The target is a bacterial cold-shock DNA-binding domain protein: MEQGKVKWFNADKGFGFIEREGGEDVFVHFSAIQIDGFKSLDEGQSVTFEVEQGQRGPQATNVQKA

The starting antibody Fv, numbered sequentially along each chain: VH: EVHLLESGGNLVQPGGSLRLSCAASGFTLSDEIMSWVRQAPGKGLEWVSGVVAYSGKIDYADAVKGRFTITRDNSKNTLYLQMNSLRAEDTAIYYCAKGDSLPAKSGFDSWGQGTLVTVSS VL: DIQMTQSPSSLSASVGDRVTITCQASQDIHILLAWYQQKPGKAPELRIYDAKSLQTGVPSRFSGSGSGTDFTFTISSLQPEDIATYYCQQDYKYPYTFGPGTKVDIK

Predicted complex (target, then binder):
């Protein structure tokens, strides 16, 4: 379980990146977002998440607004 | 194998209407980002309209707003562009283009061969 | 709307030369930039996506770099089959927009 802030998220394309204090930015796909209704994140939003390795490097799972 | 086939391009007079079709195969059209992109003779590429898979959001280039309508028929796996109030400057080859939503990436990785629309008196 | 510019508008180079094309966005588009190759009478073909990622099947002499507003497309060793017009395109925000194109010829 890590914490970070949304660096950017493109609601049209359904993906973006989460920045954390240490390490690489973490890729986030809309399917990983645990929100009822339309899954989107806002720039600067604090989030909690888990990290796994994906094709683009670290990828977020179980993303929740903090 | 992904394939896009445009049809419906024709010669029409200014003020006329035309409907373009893009038949998709090798993928489910509603799962992907779909767009129409045009190219006037001797000119560059111009994005016309698109629909994104996730949000269903639709938008249009300013030059065609109010005159063109993009739609999908998911049962036929087909994208349409209804073009009304056509003008000479709408003369172009119209391409159907597919972008990926899963895995998400930029750009259009599949294009049809295009269909020619000529608007002339 | 996000305006895209390209430089140069055209160039001529010899086989084996390094070719560099630049693209600039009028606002931050992060990495949502694609590069296309288009030959006369053909549909465009994606070469680079996400600013620097090579599309499947594209030769390794093609590369891209940049983020934000300034982007570069490079052909490390120009080949005869690379004669084409090259376009950048942003798909960060509707309406999506293309650069005006760069025509590449062999001397």
């Amino acid at each position: 379980m890590e914490q970070g802030k949304v660096k950017w998220f493109n609601a049209d394309k359904g993906f973006g990146f989460i920045e954390r204090e240490g390490g690489e930015d973490v890729f986030v796909h809309f399917s990983a977002i645990q929100i009822d209704g339309f899954k989107s994140l806002d720039e600067g939003q604090s989030v909690t998440f888990e990290v796994e390795q994906g094709q683009r490097g670290p990828q977020a799972t179980n993303v929740q607004k903090a | 194998e992904v394939h896009l086939l445009e049809s419906g391009g024709n010669l029409v007079q200014p003020g006329g209407s035309l409907r373009l079709s893009c038949a998709a195969s090798g993928f489910t059209l509603s799962d992907e980002i779909m767009s129409w992109v045009r190219q006037a003779p001797g000119k560059g590429l111009e994005w016309v309209s698109g629909v994104v898979a996730y949000s269903g959001k639709i938008d249009y280039a300013d030059a065609v707003k109010g005159r063109f309508t993009i739609t999908r028929d998911n049962s036929k796996n087909t994208l349409y562009l209804q073009m009304n109030s056509l003008r000479a400057e709408d003369t172009a080859i119209y391409y159907c283009a597919k972008g990926d939503s899963l895995p998400a990436k930029s750009g259009f990785d599949s294009w049809g061969q295009g269909t020619l629309v000529t608007v002339s008196s | 709307d996000i305006q895209m510019t390209q430089s140069p508008s055209s160039l001529s180079a010899s086989v084996g030369d390094r070719v560099t094309i630049t693209c600039q966005a009028s606002q931050d588009i992060h990495i949502l930039l694609a590069w296309y190759q288009q030959k006369p009478g053909k549909a465009p073909e994606l070469r680079i996506y996400d600013a620097k990622s090579l599309q499947t099947g594209v030769p390794s002499r093609f590369s891209g770099s940049g983020s934000g507003t300034d982007f570069t497309f490079t052909i490390s060793s120009l080949q005869p089959e690379d004669i084409a017009t090259y376009y950048c395109q942003q798909d960060y925000k509707y309406p999506y927009t293309f650069g005006p194109g760069t025509k590449v010829d062999i001397k």

All structures and effects on binding here are computed estimates, untested by experiment.

## Heavy 105, light 91

Problem: Is the variant with heavy Lys105→Ser and light Asp91→Gly predicted to bind more strongly? Both original residues engage target Lys13, Lys105 by a backbone hydrogen bond and Asp91 by a salt bridge.

Solution: No, it is a weaker binder in the model. No reliable pose emerges, perhaps because Lys13 loses its acidic partner.

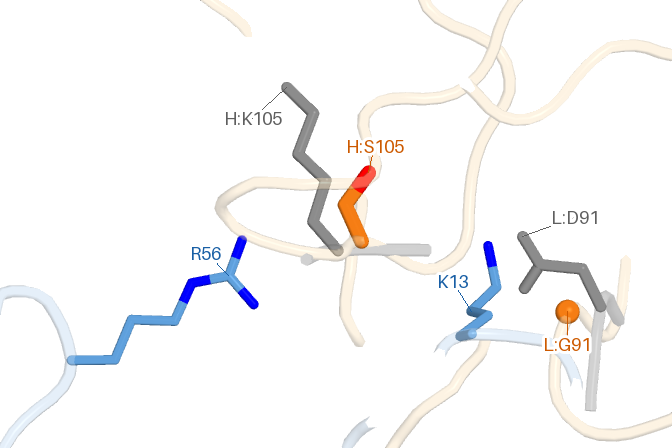
Heavy Lys105→Ser and light Asp91→Gly with target Lys13 and Arg56 (old side chains gray, new orange, target blue). The close-ups each come from a single predicted structure, whose polar contacts are dashed; only those that persist from model to model count as bonds in the text.

## Light 92 and 94

Problem: Is light Tyr92→Asn with light Tyr94→Leu a predicted gain or loss? Tyr92 rests against target Asn10 and bonds to it through the backbone; Tyr94 grazes target Asp12.

Solution: Seemingly a gain, and this becomes the parent sequence. Asn92 adds a side-chain hydrogen bond to Asn10, a plausible benefit, while Leu94 remains peripheral. Light Ile31 now meets target Trp8 and Phe17.

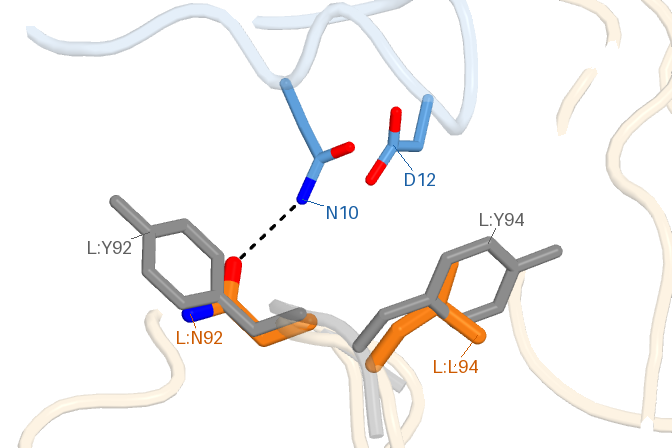
Light Tyr92→Asn and Tyr94→Leu with target Asn10 and Asp12.

## Heavy 54, light 30

Problem: Is heavy Tyr54→Gly with light His30→Asn expected to outperform the parent sequence? Tyr54 lies against target Phe30, Phe38 and Lys39, hydrogen-bonding to the Lys39 backbone. His30 touches target Trp8.

Solution: No, it underperforms. Asn30 still reaches Trp8, but Gly54 makes no lasting contact and heavy Ser55 leaves Phe38. The missing ring probably matters most.

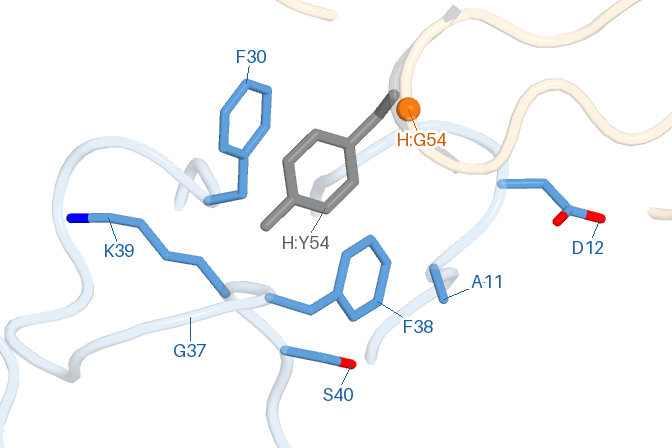
Heavy Tyr54→Gly with target residues including Phe30, Phe38 and Lys39.

## Heavy 103 and 104

Problem: Does heavy Pro103→Arg with heavy Ala104→Gly give a stronger predicted binder? Pro103 has no stable contact; Ala104 touches target Phe15 and bonds through its backbone to target Arg56.

Solution: Yes, stronger, and both replacements are kept. Both backbones now bond to Arg56, and heavy Leu102 bonds to target His29, although heavy Tyr54 releases target Phe38 and Lys39. Removing proline and adding glycine may free this CDR-H3 loop to settle.

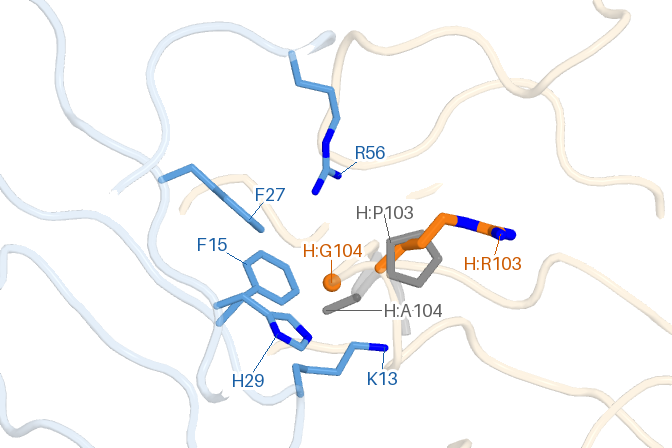
Heavy Pro103→Arg and Ala104→Gly with target Lys13, Phe15, Phe27, His29 and Arg56.

## Light 91 and 94

Problem: Would light Asp91→Gly with light Leu94→Ala help or hurt modelled binding? Asp91 nestles against target Lys13 in a salt bridge; Leu94 only brushes target Asp12.

Solution: Seemingly a large loss. Again Gly91 comes without a dependable pose, pointing to the lost charge pair.

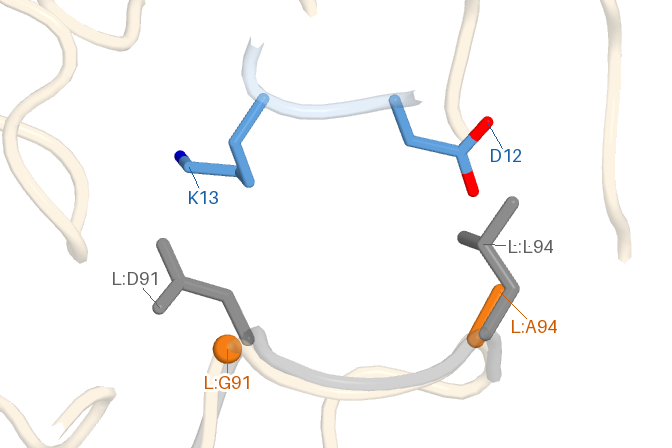
Light Asp91→Gly and Leu94→Ala, overlaid on the earlier pose, with target Asp12 and Lys13.

## Light 30 and 50

Problem: Does light His30→Gln with light Asp50→Tyr outperform the parent sequence in prediction? His30 leans on target Trp8, and Asp50 forms a salt bridge with target Arg56.

Solution: No, it falls far short. The complex cannot be placed with confidence, possibly because neutral tyrosine cannot balance the arginine's charge.

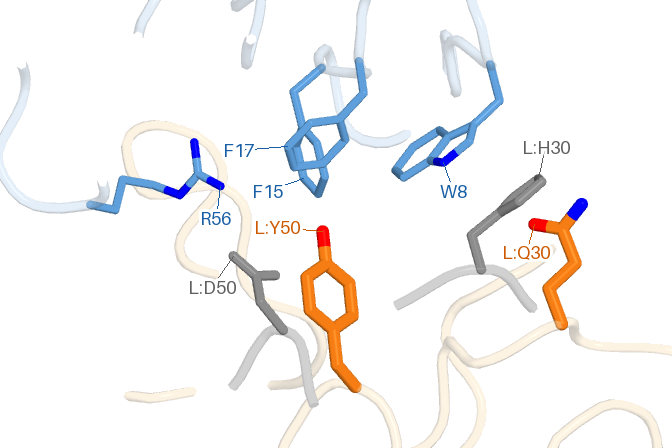
Light His30→Gln and Asp50→Tyr with target Trp8, Phe15, Phe17 and Arg56.

## Heavy 103, light 91

Problem: Is the heavy Arg103→Lys, light Asp91→His variant expected to bind more strongly? Arg103's backbone bonds to target Arg56; Asp91 pairs with target Lys13.

Solution: No, it is much weaker. Lys103 preserves the backbone bond. His91 touches and hydrogen-bonds to Lys13, but the salt bridge disappears, as does heavy Lys105's bond there. Polarity apparently cannot substitute for negative charge.

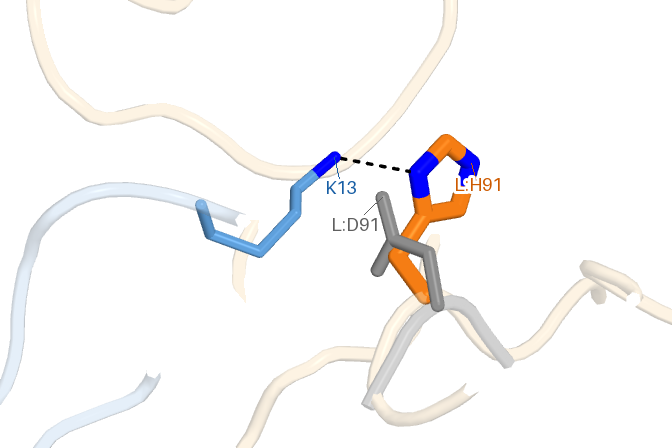
Light Asp91→His with target Lys13.

## Light 30 and 32

Problem: Is light His30→Tyr with light Leu32→Glu a computed gain or loss? His30 contacts target Trp8; Leu32 sits among target Trp8, Asn10, Lys13 and Phe15.

Solution: Seemingly a loss. Tyr30 adds a hydrogen bond to target Glu43, and Glu32 bonds to Asn10 and forms a salt bridge with Lys13. However, Glu32 leaves Phe15, and CDR-H3 loses backbone bonds to target His29 and Lys13. A charge may sit poorly beside these aromatic rings.

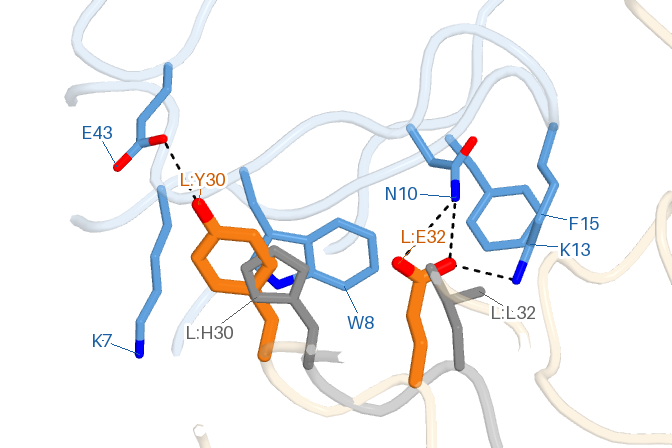
Light His30→Tyr and Leu32→Glu with target residues including Trp8, Lys13, Phe15 and Glu43.

## Light 30 and 49

Problem: Is light His30→Asn with light Tyr49→Leu predicted to outperform the parent sequence? His30 touches target Trp8, while Tyr49, a framework residue, lies against target Arg56.

Solution: No, it underperforms badly. Asn30 holds Trp8, but Leu49 loses touch with the target, and the heavy Arg103 and Lys105 backbone bonds vanish. The tyrosine ring may help position Arg56.

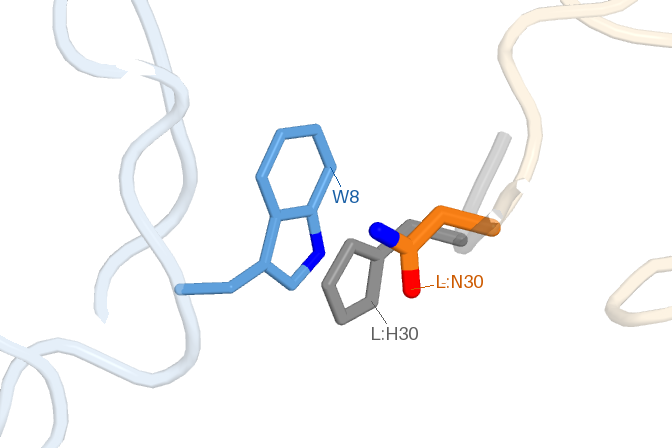
Light His30→Asn with target Trp8.

## Heavy 101, light 30

Problem: Does heavy Ser101→Asn with light His30→Lys make a stronger binder in the model? Ser101's backbone bonds to target His29; His30 rests on target Trp8.

Solution: Yes, stronger, giving a new parent sequence. Both contacts survive, and Asn101 also touches target Lys13 and hydrogen-bonds to its backbone, while heavy Lys105's bond there lapses. Heavy Val52 and Tyr54 gain contacts across target Ala11 to Lys13, so a closer grip on that loop may explain the improvement.

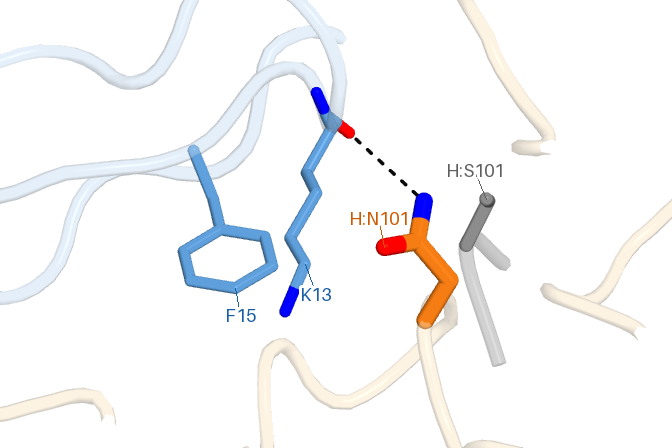
Heavy Ser101→Asn with target Lys13 and Phe15.

## Heavy 101 and 104

Problem: Would heavy Asn101→Met with heavy Gly104→Gln be a predicted gain or loss? Asn101 hydrogen-bonds to target Lys13 and His29, and Gly104 to target Arg56.

Solution: Seemingly a large loss. Gln104 reaches target Phe15, Phe27 and His29 and adds a bond to Arg56. Met101 touches Lys13 and target Phe30 but forfeits both hydrogen bonds, which the extra packing apparently cannot repay.

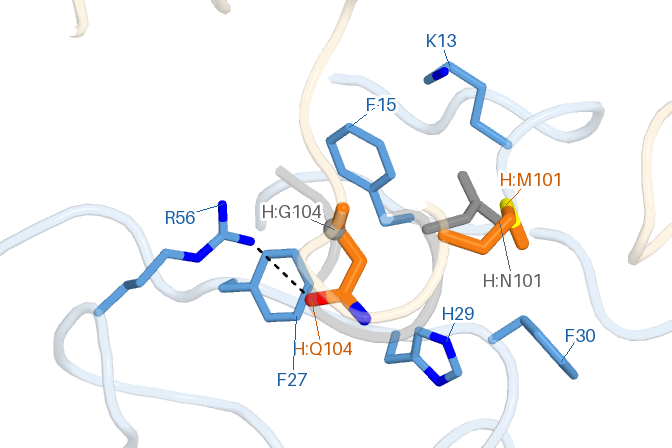
Heavy Asn101→Met and Gly104→Gln with target Lys13, Phe15, Phe27, His29, Phe30 and Arg56.

## Heavy 104, light 50

Problem: Should heavy Gly104→Ile with light Asp50→Lys outperform the parent sequence in the model? Both original residues hold target Arg56, by backbone bond and salt bridge respectively.

Solution: No, it does far worse. Ile104 meets target Phe15, Phe27 and His29 but drops the backbone bond. Lys50 puts a positive charge beside Arg56, probably repelling it.

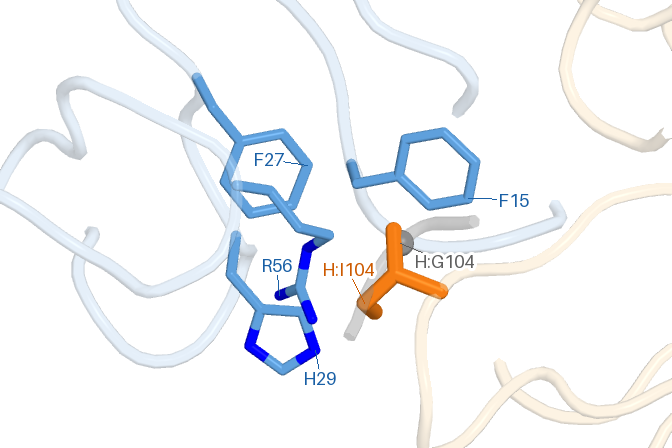
Heavy Gly104→Ile with target Phe15, Phe27, His29 and Arg56.

## Heavy 57, light 92

Problem: Is the heavy Lys57→Tyr, light Asn92→Thr variant a stronger predicted binder? Lys57 forms a salt bridge with target Asp12; Asn92 bonds to target Asn10 through backbone and side chain.

Solution: No, much weaker. Tyr57 finds no consistent partner, and Thr92 retains only the backbone bond. Either lost polar interaction could be responsible.

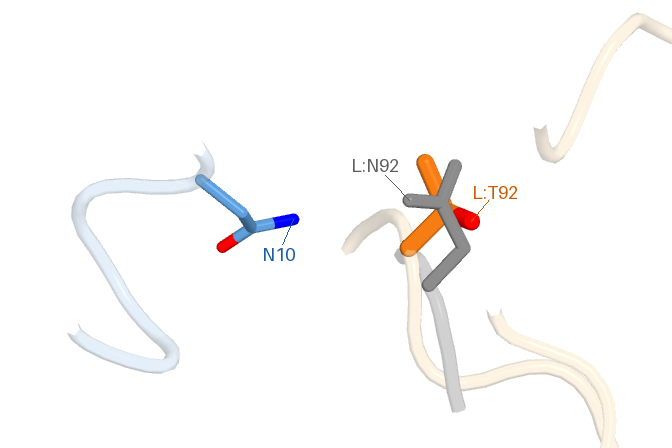
Light Asn92→Thr with target Asn10.

## Heavy 104 and light 50 again

Problem: Is heavy Gly104→Trp with light Asp50→Trp an expected gain or loss? Gly104's backbone and Asp50's charge both secure target Arg56.

Solution: Seemingly a loss. Trp104 covers target Phe15, Phe27, His29 and Arg56, Trp50 meets target Phe15, Phe17 and Phe27, and light Lys30 pairs with target Glu43. This may only partly offset losing both polar links to Arg56.

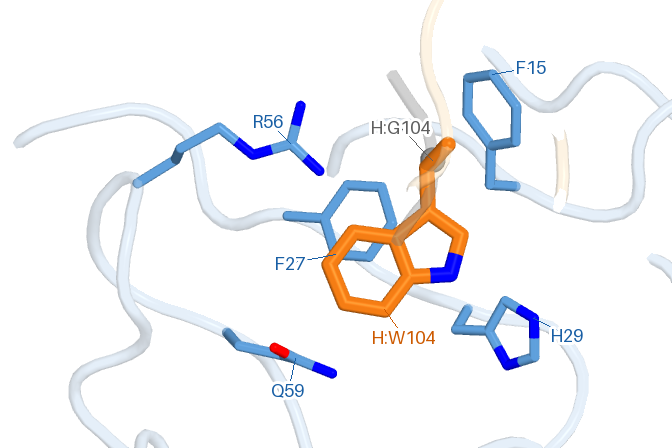
Heavy Gly104→Trp with target Phe15, Phe27, His29, Arg56 and Gln59.

## Heavy 54, light 31

Problem: Is heavy Tyr54→Ser with light Ile31→Leu computed to outperform the parent sequence? Tyr54 now spans target Ala11 through Gly14, Phe30 and Phe38, and bonds to the target Lys39 backbone. Ile31 touches target Trp8 and Phe17.

Solution: No, it trails by a wide margin. Ser54 manages only Phe30 and a bond to the target Lys13 backbone, while Leu31 disengages. Shape probably matters at both sites.

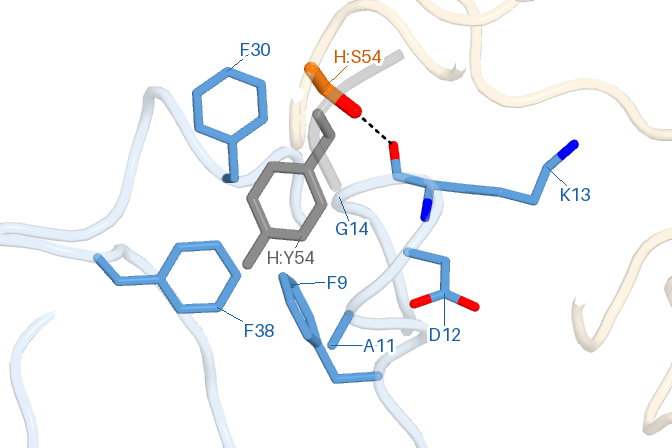
Heavy Tyr54→Ser with target residues including Lys13, Phe30 and Phe38.

## Heavy 54, light 92

Problem: Does heavy Tyr54→Phe with light Asn92→Gln strengthen predicted binding? Tyr54 combines broad packing with its bond to the target Lys39 backbone; Asn92 bonds twice to target Asn10.

Solution: No, the variant is much weaker. Phe54 keeps the packing and Gln92 both bonds, but the Lys39 bond goes, as does one from heavy Ser55 to target Asp12. The missing hydroxyl may contribute, though the contacts hardly explain so large a drop.

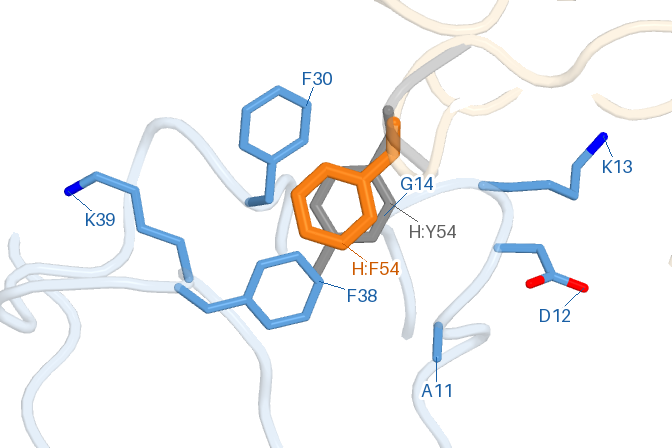
Heavy Tyr54→Phe with target residues including Phe30, Phe38 and Lys39.

## Heavy 54 and 104

Problem: Is heavy Tyr54→Phe with heavy Gly104→Ala a modelled gain or loss? Tyr54 bridges the target's Ala11–Gly14 loop, Phe30, Phe38 and Lys39; Gly104 bonds to target Arg56.

Solution: Seemingly a loss. Ala104 keeps that bond and adds target Phe15 and Phe27, but Phe54 touches only Phe30, and heavy Ser55 loses its bonds to target Asp12. Again the hydroxyl may matter.

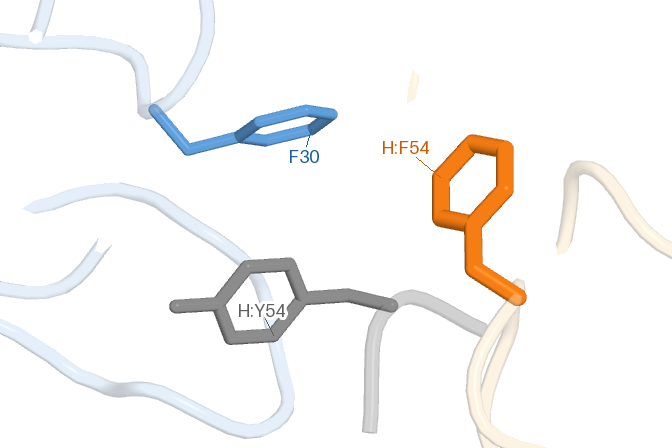
Heavy Tyr54→Phe with target Phe30, the old binder overlaid on the new pose.

## What the predictions favor

The best design carries heavy Ser101→Asn, Pro103→Arg and Ala104→Gly with light His30→Lys, Tyr92→Asn and Tyr94→Leu. It is predicted to bind far better than the start, with moderate confidence in its interface.

Its sequence: VH: EVHLLESGGNLVQPGGSLRLSCAASGFTLSDEIMSWVRQAPGKGLEWVSGVVAYSGKIDYADAVKGRFTITRDNSKNTLYLQMNSLRAEDTAIYYCAKGDNLRGKSGFDSWGQGTLVTVSS VL: DIQMTQSPSSLSASVGDRVTITCQASQDIKILLAWYQQKPGKAPELRIYDAKSLQTGVPSRFSGSGSGTDFTFTISSLQPEDIATYYCQQDNKLPYTFGPGTKVDIK

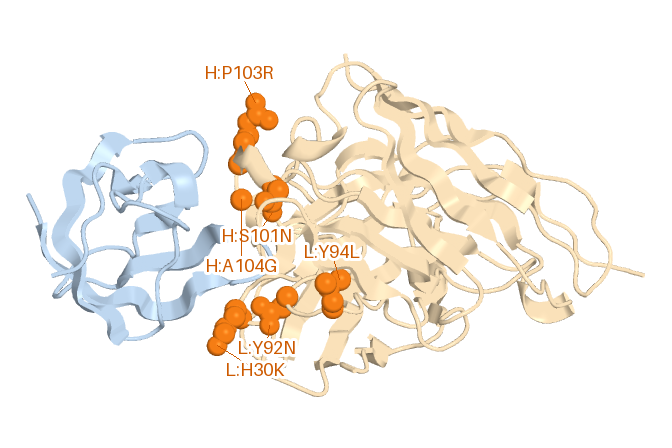
The final complex, target pale blue and binder pale orange, with changed side chains as orange spheres.

Because replacements come in pairs, each position's role is inferred. The predictions favor opposite charges facing the target's charges: light Asp91 for Lys13, light Asp50 for Arg56 and heavy Lys57 for Asp12. They favor tyrosine at heavy 54, for ring and hydroxyl, and asparagine at heavy 101 and light 92, hydrogen-bonding to target Lys13 and Asn10. Heavy 101 to 104 supplies backbone bonds to target His29 and Arg56, faring best with Arg103 and Gly104.

Light Ile31 and Leu32 suit the target's aromatic Trp8, Phe15 and Phe17, while light 30 reaches Trp8 with various side chains. The predictions discourage removing the salt bridges, shrinking heavy Tyr54 or light Tyr49, charging light 32, and trading polar bonds for bulk at heavy 101 or 104.